# Editing a nanobody against a ParE-like toxin

The target is a type II toxin-antitoxin system ParE-like toxin domain-containing protein from Nitrososphaerota incertae sedis, or possibly one domain of it: MWDADFDNLFRRQYKRLDSQLQKRVDDAVAEIVGSEDPTKLGEQKRGHLKHFYAYDLGRQYRIIYNISYNTKTIIFSNVGSHKQVYGKD

The starting binder is a 122-residue nanobody: QVQLQESGGGLVQPGGSLTLSCAASGYTEDIYRYGWFRQAPGKENEGVAAIYTIANVTTYADSVKGRFTISRDNAKDTVYLRMNSLKPEDTAIYYCASRSYESGSDEPTDYWGQGTQVTVSS

This is the structural model for those sequences.
Amino acid sequence: MWDADFDNLFRRQYKRLDSQLQKRVDDAVAEIVGSEDPTKLGEQKRGHLKHFYAYDLGRQYRIIYNISYNTKTIIFSNVGSHKQVYGKD
Amino acid sequence: QVQLQESGGGLVQPGGSLTLSCAASGYTEDIYRYGWFRQAPGKENEGVAAIYTIANVTTYADSVKGRFTISRDNAKDTVYLRMNSLKPEDTAIYYCASRSYESGSDEPTDYWGQGTQVTVSS
């Protein structure tokens, strides 16, 4: 069983979602935290973000998380649409 | 600052039930996780159950799944641990903890209660 931690940005993004998406996020967080291997639930990102995973919520929305094995903690960084989550660098 | 006060501990027979309460006061608006932890004599502190305010998610240690239920009363800033089918192995000091971001900090802060003793003995 994994512990969870939520970045301040994730909290703000979550509050902006409609209620249907918030429910999808609630279910996804529960699934990730309760999994034996949370790396199998998301697509691993590339490049400088290679330590992050993206869980597909549908409607082009996703959760960005990483895994701290030292503390056995799932760290939820972002949630939102593709543009809101990945940005343009 | 967050202050936490546990109550409801006591002596109970094996197979019995007990409900712990944790009342939060102070700056509770940014709390995103409440947890129950326990420490038995000679053992390390272990997580028992957690409830997340952001995602409305509950989690449990394997040793208590199906017997313990964590819940929260949003209006009262109070978290409960309902413990059923209690075993001698559940004997411990139970601590309530909260996790939040404080103003001006990028890292979360934990606050702990004083603990309440639960003793399961025949």

The site combines target strand residues D3, A4 and F6 with helical residues N8, F10, R11, R12, Y14, K15, V25, D26, V29, A30 and V33. It offers aromatic and aliphatic surfaces alongside charges of both signs.

All structures and binding effects described here are computed, not measured. Numbering runs sequentially along each chain, without an antibody scheme. Every edit is to the binder, and each mutant is compared with its parent, the best design so far.

## Mutant 1: R99→W

Q: Binder R99 lies in the CDR3 loop. Its contacts are unknown because the starting design has no reliable placement on the target. Would R99→W be worth keeping?

A: No, predicted binding declines. Trading a positive charge for a large ring leaves the placement unresolved, so no contact explains the result.

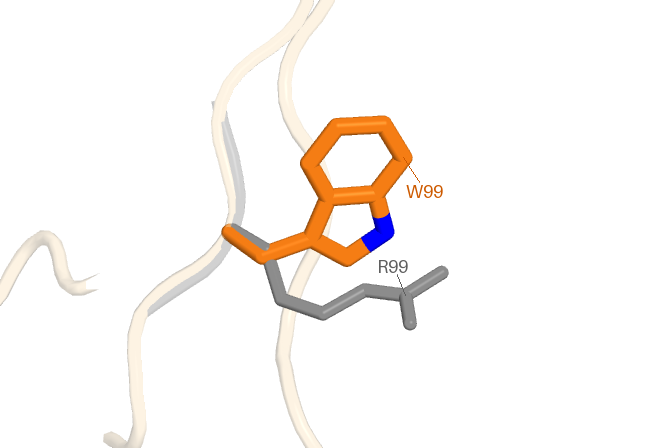
R99→W, with the parent laid onto the mutant's pose, the old side chain gray and the new one orange; target residues, otherwise blue, are too distant to draw. Here and below, any dashes link polar atoms that lie close in one sampled model; the text follows the consensus of the predictions, so the two can differ.

## Mutant 2: I54→V and R99→K

Q: These edits shorten I54 in CDR2 and swap one positive side chain for another in CDR3, both at positions without known partners. Is the mutant an improvement?

A: No, it is a predicted step backward. The pose is still uncertain, and neither edit can be blamed alone.

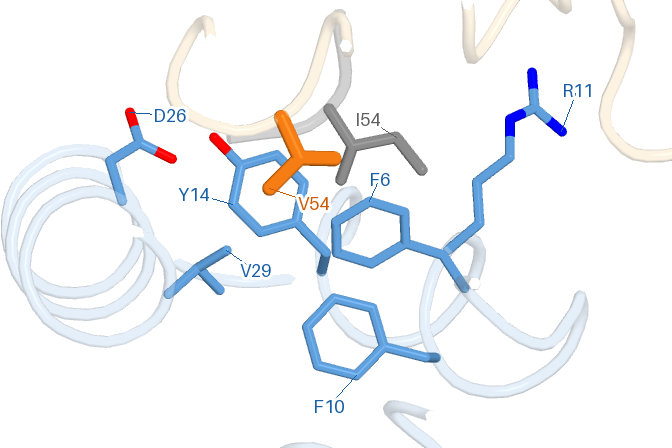
I54→V, shown with target F6, F10, R11, Y14, D26 and V29.

## Mutant 3: I54→K

Q: I54→K puts a positive charge in place of the same nonpolar CDR2 residue. Gain, loss or wash?

A: A predicted loss. The position may prefer a hydrophobic side chain, though there is no dependable pose to confirm it.

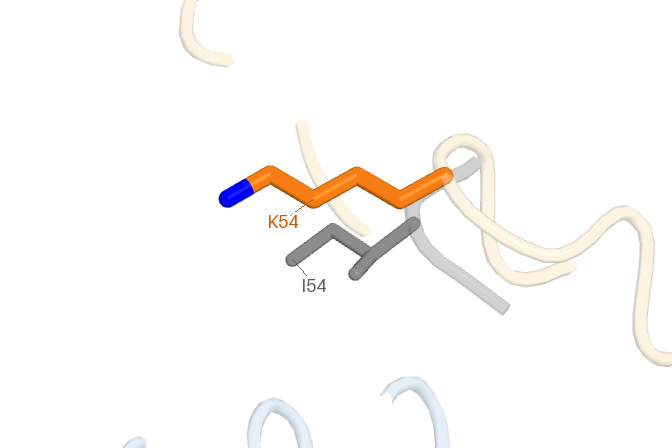
I54→K, with the parent laid onto the mutant's pose and no target residue near enough to draw.

## Mutant 4: Y52→F

Q: Y52→F removes the hydroxyl from a CDR2 tyrosine whose contacts are unknown. Is it worth adopting?

A: Not especially; predicted binding barely changes, and the parent stays. F52 does rest against target A4 and F6, which suggests nonpolar surroundings for this position.

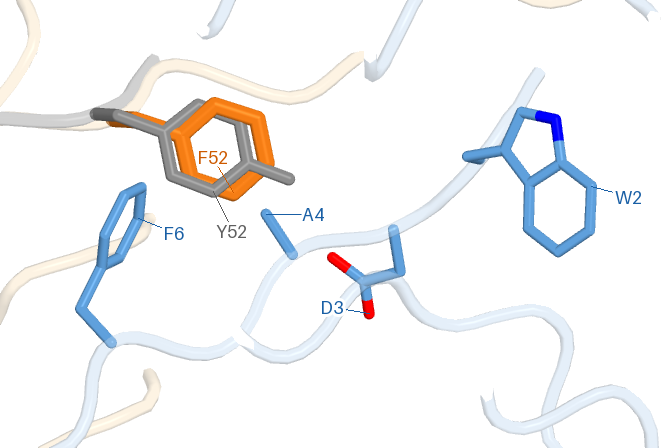
Y52→F, shown with target W2, D3, A4 and F6.

## Mutant 5: A55→N

Q: Binder A55, in CDR2, has no established contacts. Does A55→N, which replaces its methyl with a larger, polar side chain, improve on the parent?

A: No, the prediction is a step backward. Size or polarity could be responsible, but the mutant cannot be placed well enough to tell.

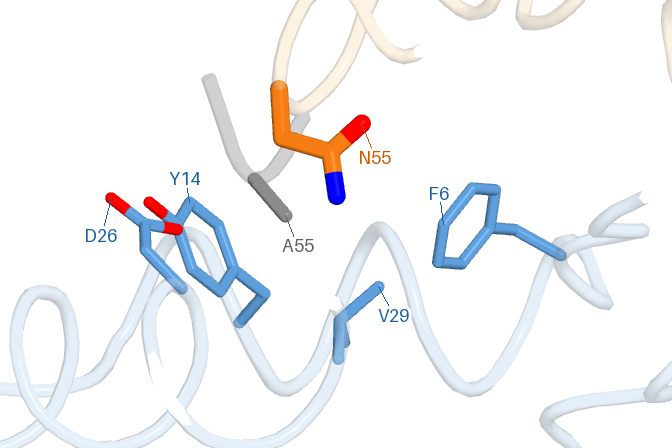
A55→N, shown with target F6, Y14, D26 and V29.

## Mutant 6: Y32→L and I54→D

Q: Y32→L removes a ring from CDR1, and I54→D adds a negative charge to CDR2. Neither old residue has known partners. Gain, loss or wash?

A: A computed loss, again without a trustworthy pose. Both charges tried at position 54 accompany a decline, although Y32→L may contribute here.

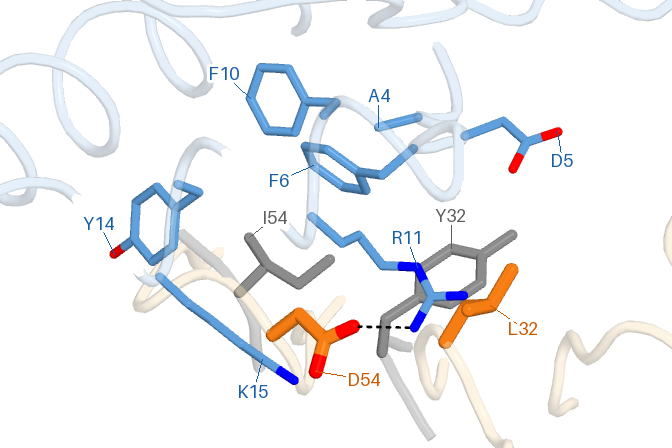
I54→D and Y32→L, shown with target A4, D5, F6, F10, R11, Y14 and K15.

## Mutant 7: Y101→W

Q: Y101→W enlarges an aromatic CDR3 residue whose contacts are undefined. Would it be worth keeping?

A: No, modelled binding declines. The pose remains unsettled and offers no explanation.

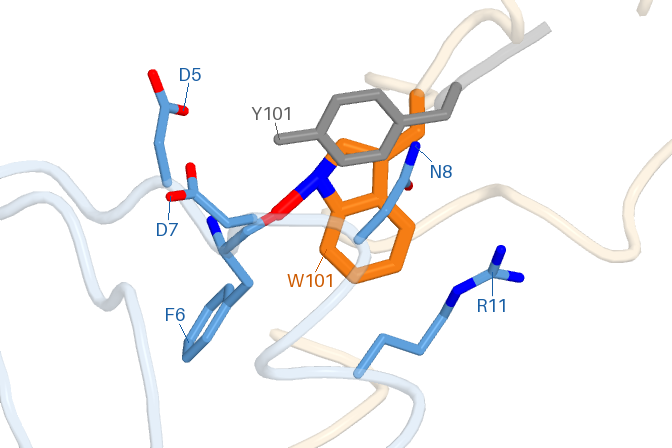
Y101→W, shown with target D5, F6, D7, N8 and R11.

## Mutant 8: Y52→V

Q: Y52→V replaces the CDR2 tyrosine, still without known partners, with a short branched side chain. Is this an improvement?

A: Yes, a large predicted improvement, and the mutant becomes the parent. V52 sits against target F6. Phenylalanine is also nonpolar yet makes little difference here, so the benefit probably comes from valine's size or shape, which may let the loop settle closer.

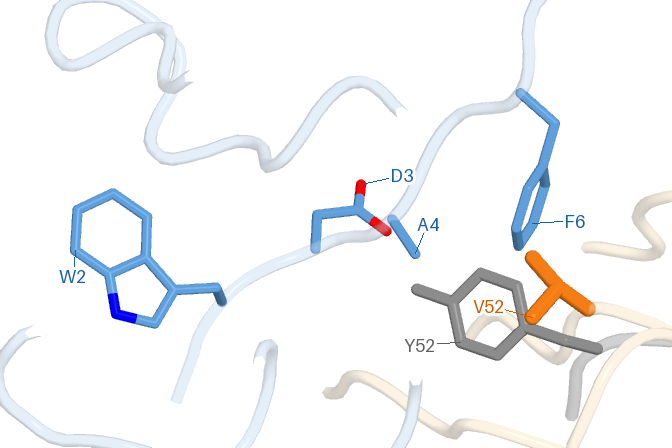
Y52→V, shown with target W2, D3, A4 and F6.

## Mutant 9: D30→E and D106→S

Q: Binder D30, in CDR1, forms salt bridges with target R11 and K15. Binder D106, in CDR3, hydrogen-bonds to target N8 and pairs with the charge of R12. Are D30→E and D106→S together a gain, loss or wash?

A: A predicted wash, so neither is kept. E30 retains both salt bridges and adds a backbone hydrogen bond to target R11, while S106 has no lasting contact. The effects may cancel, or these polar contacts may matter little.

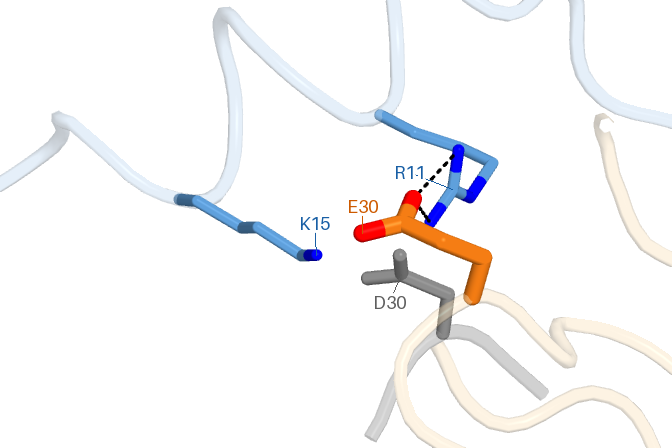
D30→E, shown with target R11 and K15.

## Mutant 10: G104→D

Q: Binder G104, in CDR3, makes no consistent contact with the target. Would G104→D be worth adopting?

A: Yes, predicted binding improves, and the edit joins Y52→V in the parent. D104 finds no steady partner either, but the pose shifts. Binder A55 gains a backbone hydrogen bond to target D26, binder Y101 meets target Y14, and binder R99 approaches the similarly charged target R11.

Binder D30 and R33 lose their salt bridges to target R11 and D3, respectively, and binder Y32 loses a hydrogen bond to target D5. The benefit seems indirect: aspartate may restrict the loop or complement the site's positive charges from a distance.

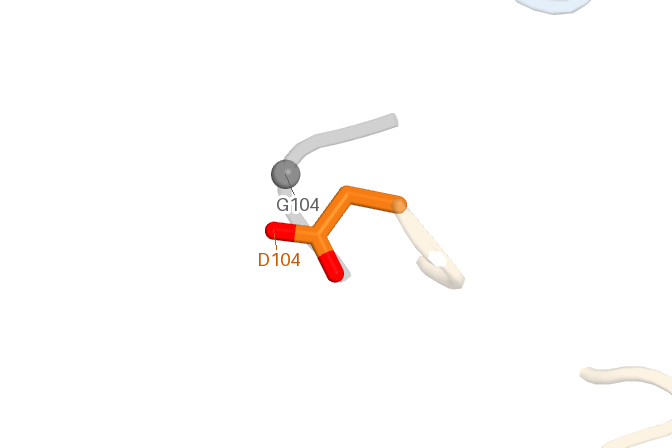
G104→D, with no target residue close enough to draw.

## Mutant 11: A55→V

Q: Besides its backbone bond, binder A55 lies against target D26 and V29. Does A55→V, which adds two methyl groups, improve on the parent?

A: No, it is a large predicted step backward, and the binder can no longer be placed reliably. Asparagine and valine both fare worse than alanine despite their different polarity, which suggests a shortage of room.

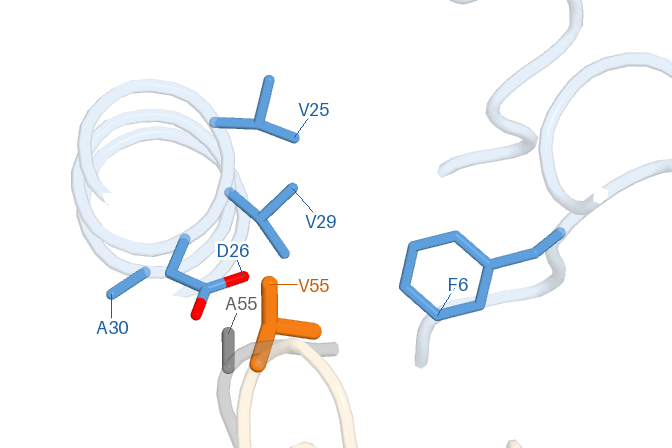
A55→V, laid onto the parent's pose, with target F6, V25, D26, V29 and A30.

## Mutant 12: D110→E

Q: D110→E lengthens an acidic CDR3 residue that has no stable target contact. Gain, loss or wash?

A: A predicted loss. E110 also lacks a partner, yet the pose moves. Binder Y32 and R33 regain their links to target D5 and D3, and R33 bonds to the backbone of target A4. Binder A55 loses its bond to target D26, binder Y101 leaves target Y14, and binder R99 withdraws from target R11. This largely reverses the shift seen with G104→D, hinting that the parent's pose is preferable.

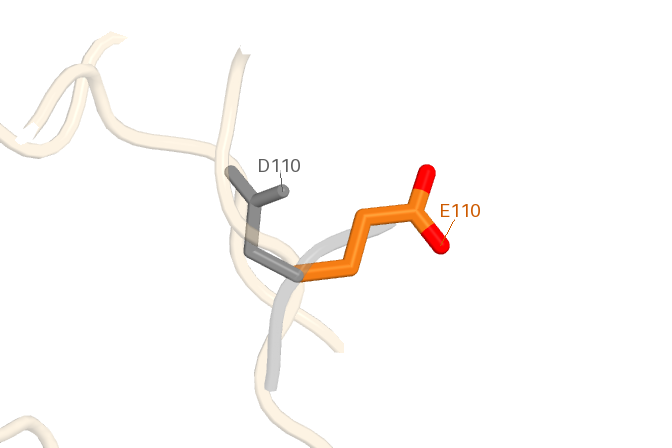
D110→E, with the parent laid onto the mutant's pose and no target residue within drawing range.

## Mutant 13: Y101→E

Q: Binder Y101 nestles against target R11, Y14 and K15. Y101→E offers a negative charge to those two basic residues. Is it worth keeping?

A: No, predicted binding declines sharply, and the pose becomes uncertain. Arginine and lysine have long hydrocarbon stems, and a ring covering these and target Y14 probably supplies packing that an opposite charge cannot replace.

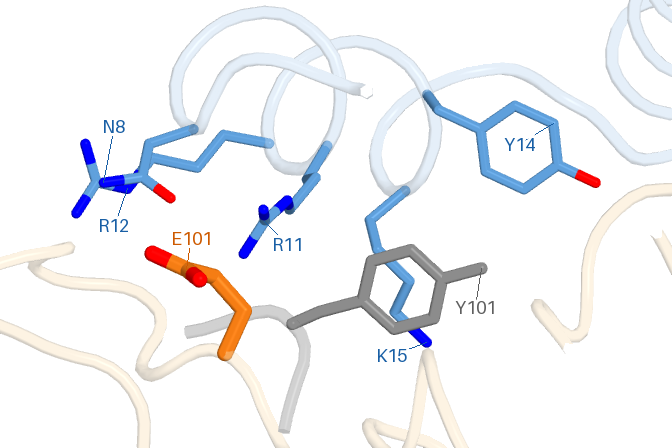
Y101→E, laid onto the parent's pose, with target N8, R11, R12, Y14 and K15.

## Mutant 14: T53→L

Q: Binder T53, in CDR2, only grazes target Y14. Is T53→L, with its larger nonpolar side chain, an improvement?

A: No, it is a major computed step backward. L53 brushes Y14 just as lightly, so the contacts do not explain the drop. Threonine may help hold the loop's shape.

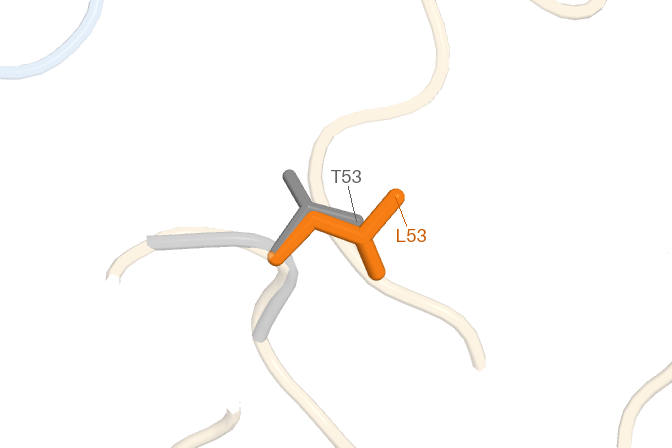
T53→L, with no target residue near enough to appear.

## Mutant 15: Y32→F and R99→K

Q: Binder Y32 leans on target F6 and R11, and binder R99 sits near the positive charge of that same R11. Are Y32→F and R99→K a gain, loss or wash?

A: A predicted gain, and both enter the parent. F32 keeps the same packing, and K99 remains near target R11. Binder I54 gains contact with target D26 and V29, and binder S100 gains a backbone hydrogen bond to R11, while binder A55 loses its bond to D26. Dropping the hydroxyl or slimming the charged group may allow a closer fit. Neither edit is tested alone, and R99→K also appears in the unfavorable mutant 2, so the credit belongs to the pair.

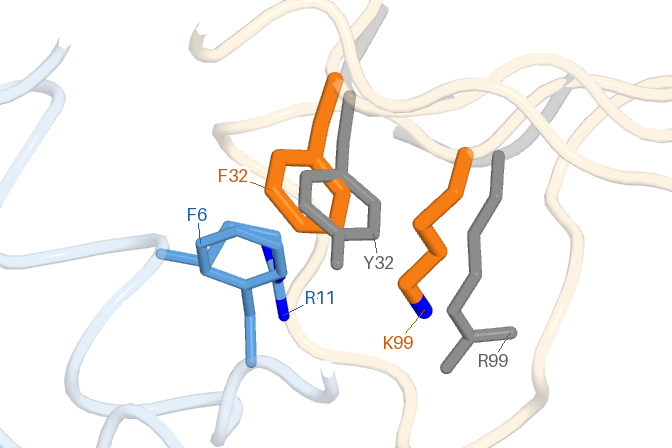
Y32→F and R99→K, shown with target F6 and R11.

## Mutant 16: Y101→W

Q: Binder Y101 now makes a backbone hydrogen bond to target R11 and rests on R11, Y14 and K15. Would Y101→W be worth adopting in this parent?

A: No, predicted binding falls steeply. W101 touches the same residues, but the backbone bonds from binder positions 100 and 101 to target R11 disappear. The larger ring plausibly displaces the loop, and it is unfavorable in the starting design too.

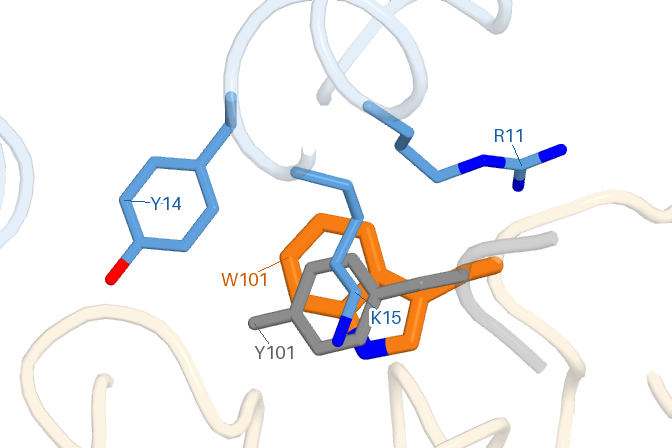
Y101→W, shown with target R11, Y14 and K15.

## The resulting design

The best design is mutant 15, which carries Y32→F, Y52→V, R99→K and G104→D. It is predicted to bind far better than the start, and its interface is modelled with confidence.

Its sequence is: QVQLQESGGGLVQPGGSLTLSCAASGYTEDIFRYGWFRQAPGKENEGVAAIVTIANVTTYADSVKGRFTISRDNAKDTVYLRMNSLKPEDTAIYYCASKSYESDSDEPTDYWGQGTQVTVSS

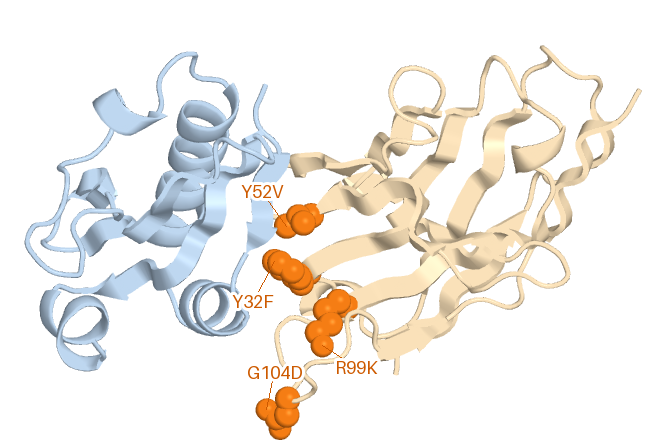
The whole final complex, with the target pale blue, the binder pale orange and the side chains that differ from the start as orange spheres.

## What this target wants from a binder

The predictions favor compact, nonpolar contacts from CDR2. Binder V52 meets target F6, and valine does much better there than either ring tried. Binder I54 spans target F6, F10, Y14, D26 and V29, a mostly hydrophobic surface, while the small binder A55 fits against target D26, V29 and A30. Along the target's strand, binder V57 contacts A4, and binder T59 and framework K65 engage D3, the lysine through a salt bridge.

Around target R11, the predictions favor single aromatic rings and backbone hydrogen bonds. Binder F32 lies against target F6 and R11, and binder Y101 covers target R11, Y14 and K15. Binder S100, Y101 and S103 make backbone bonds to R11, binder E29 makes one to K15, and binder D106 hydrogen-bonds to target N8. F32 and K99 are favored as a pair, and aspartate is preferred at binder positions 104 and 110 despite having no steady contact.

The changes to avoid, according to these predictions, are extra bulk at 55, leucine at 53, tryptophan or glutamate at 101, tryptophan at 99 and probably any charge at 54.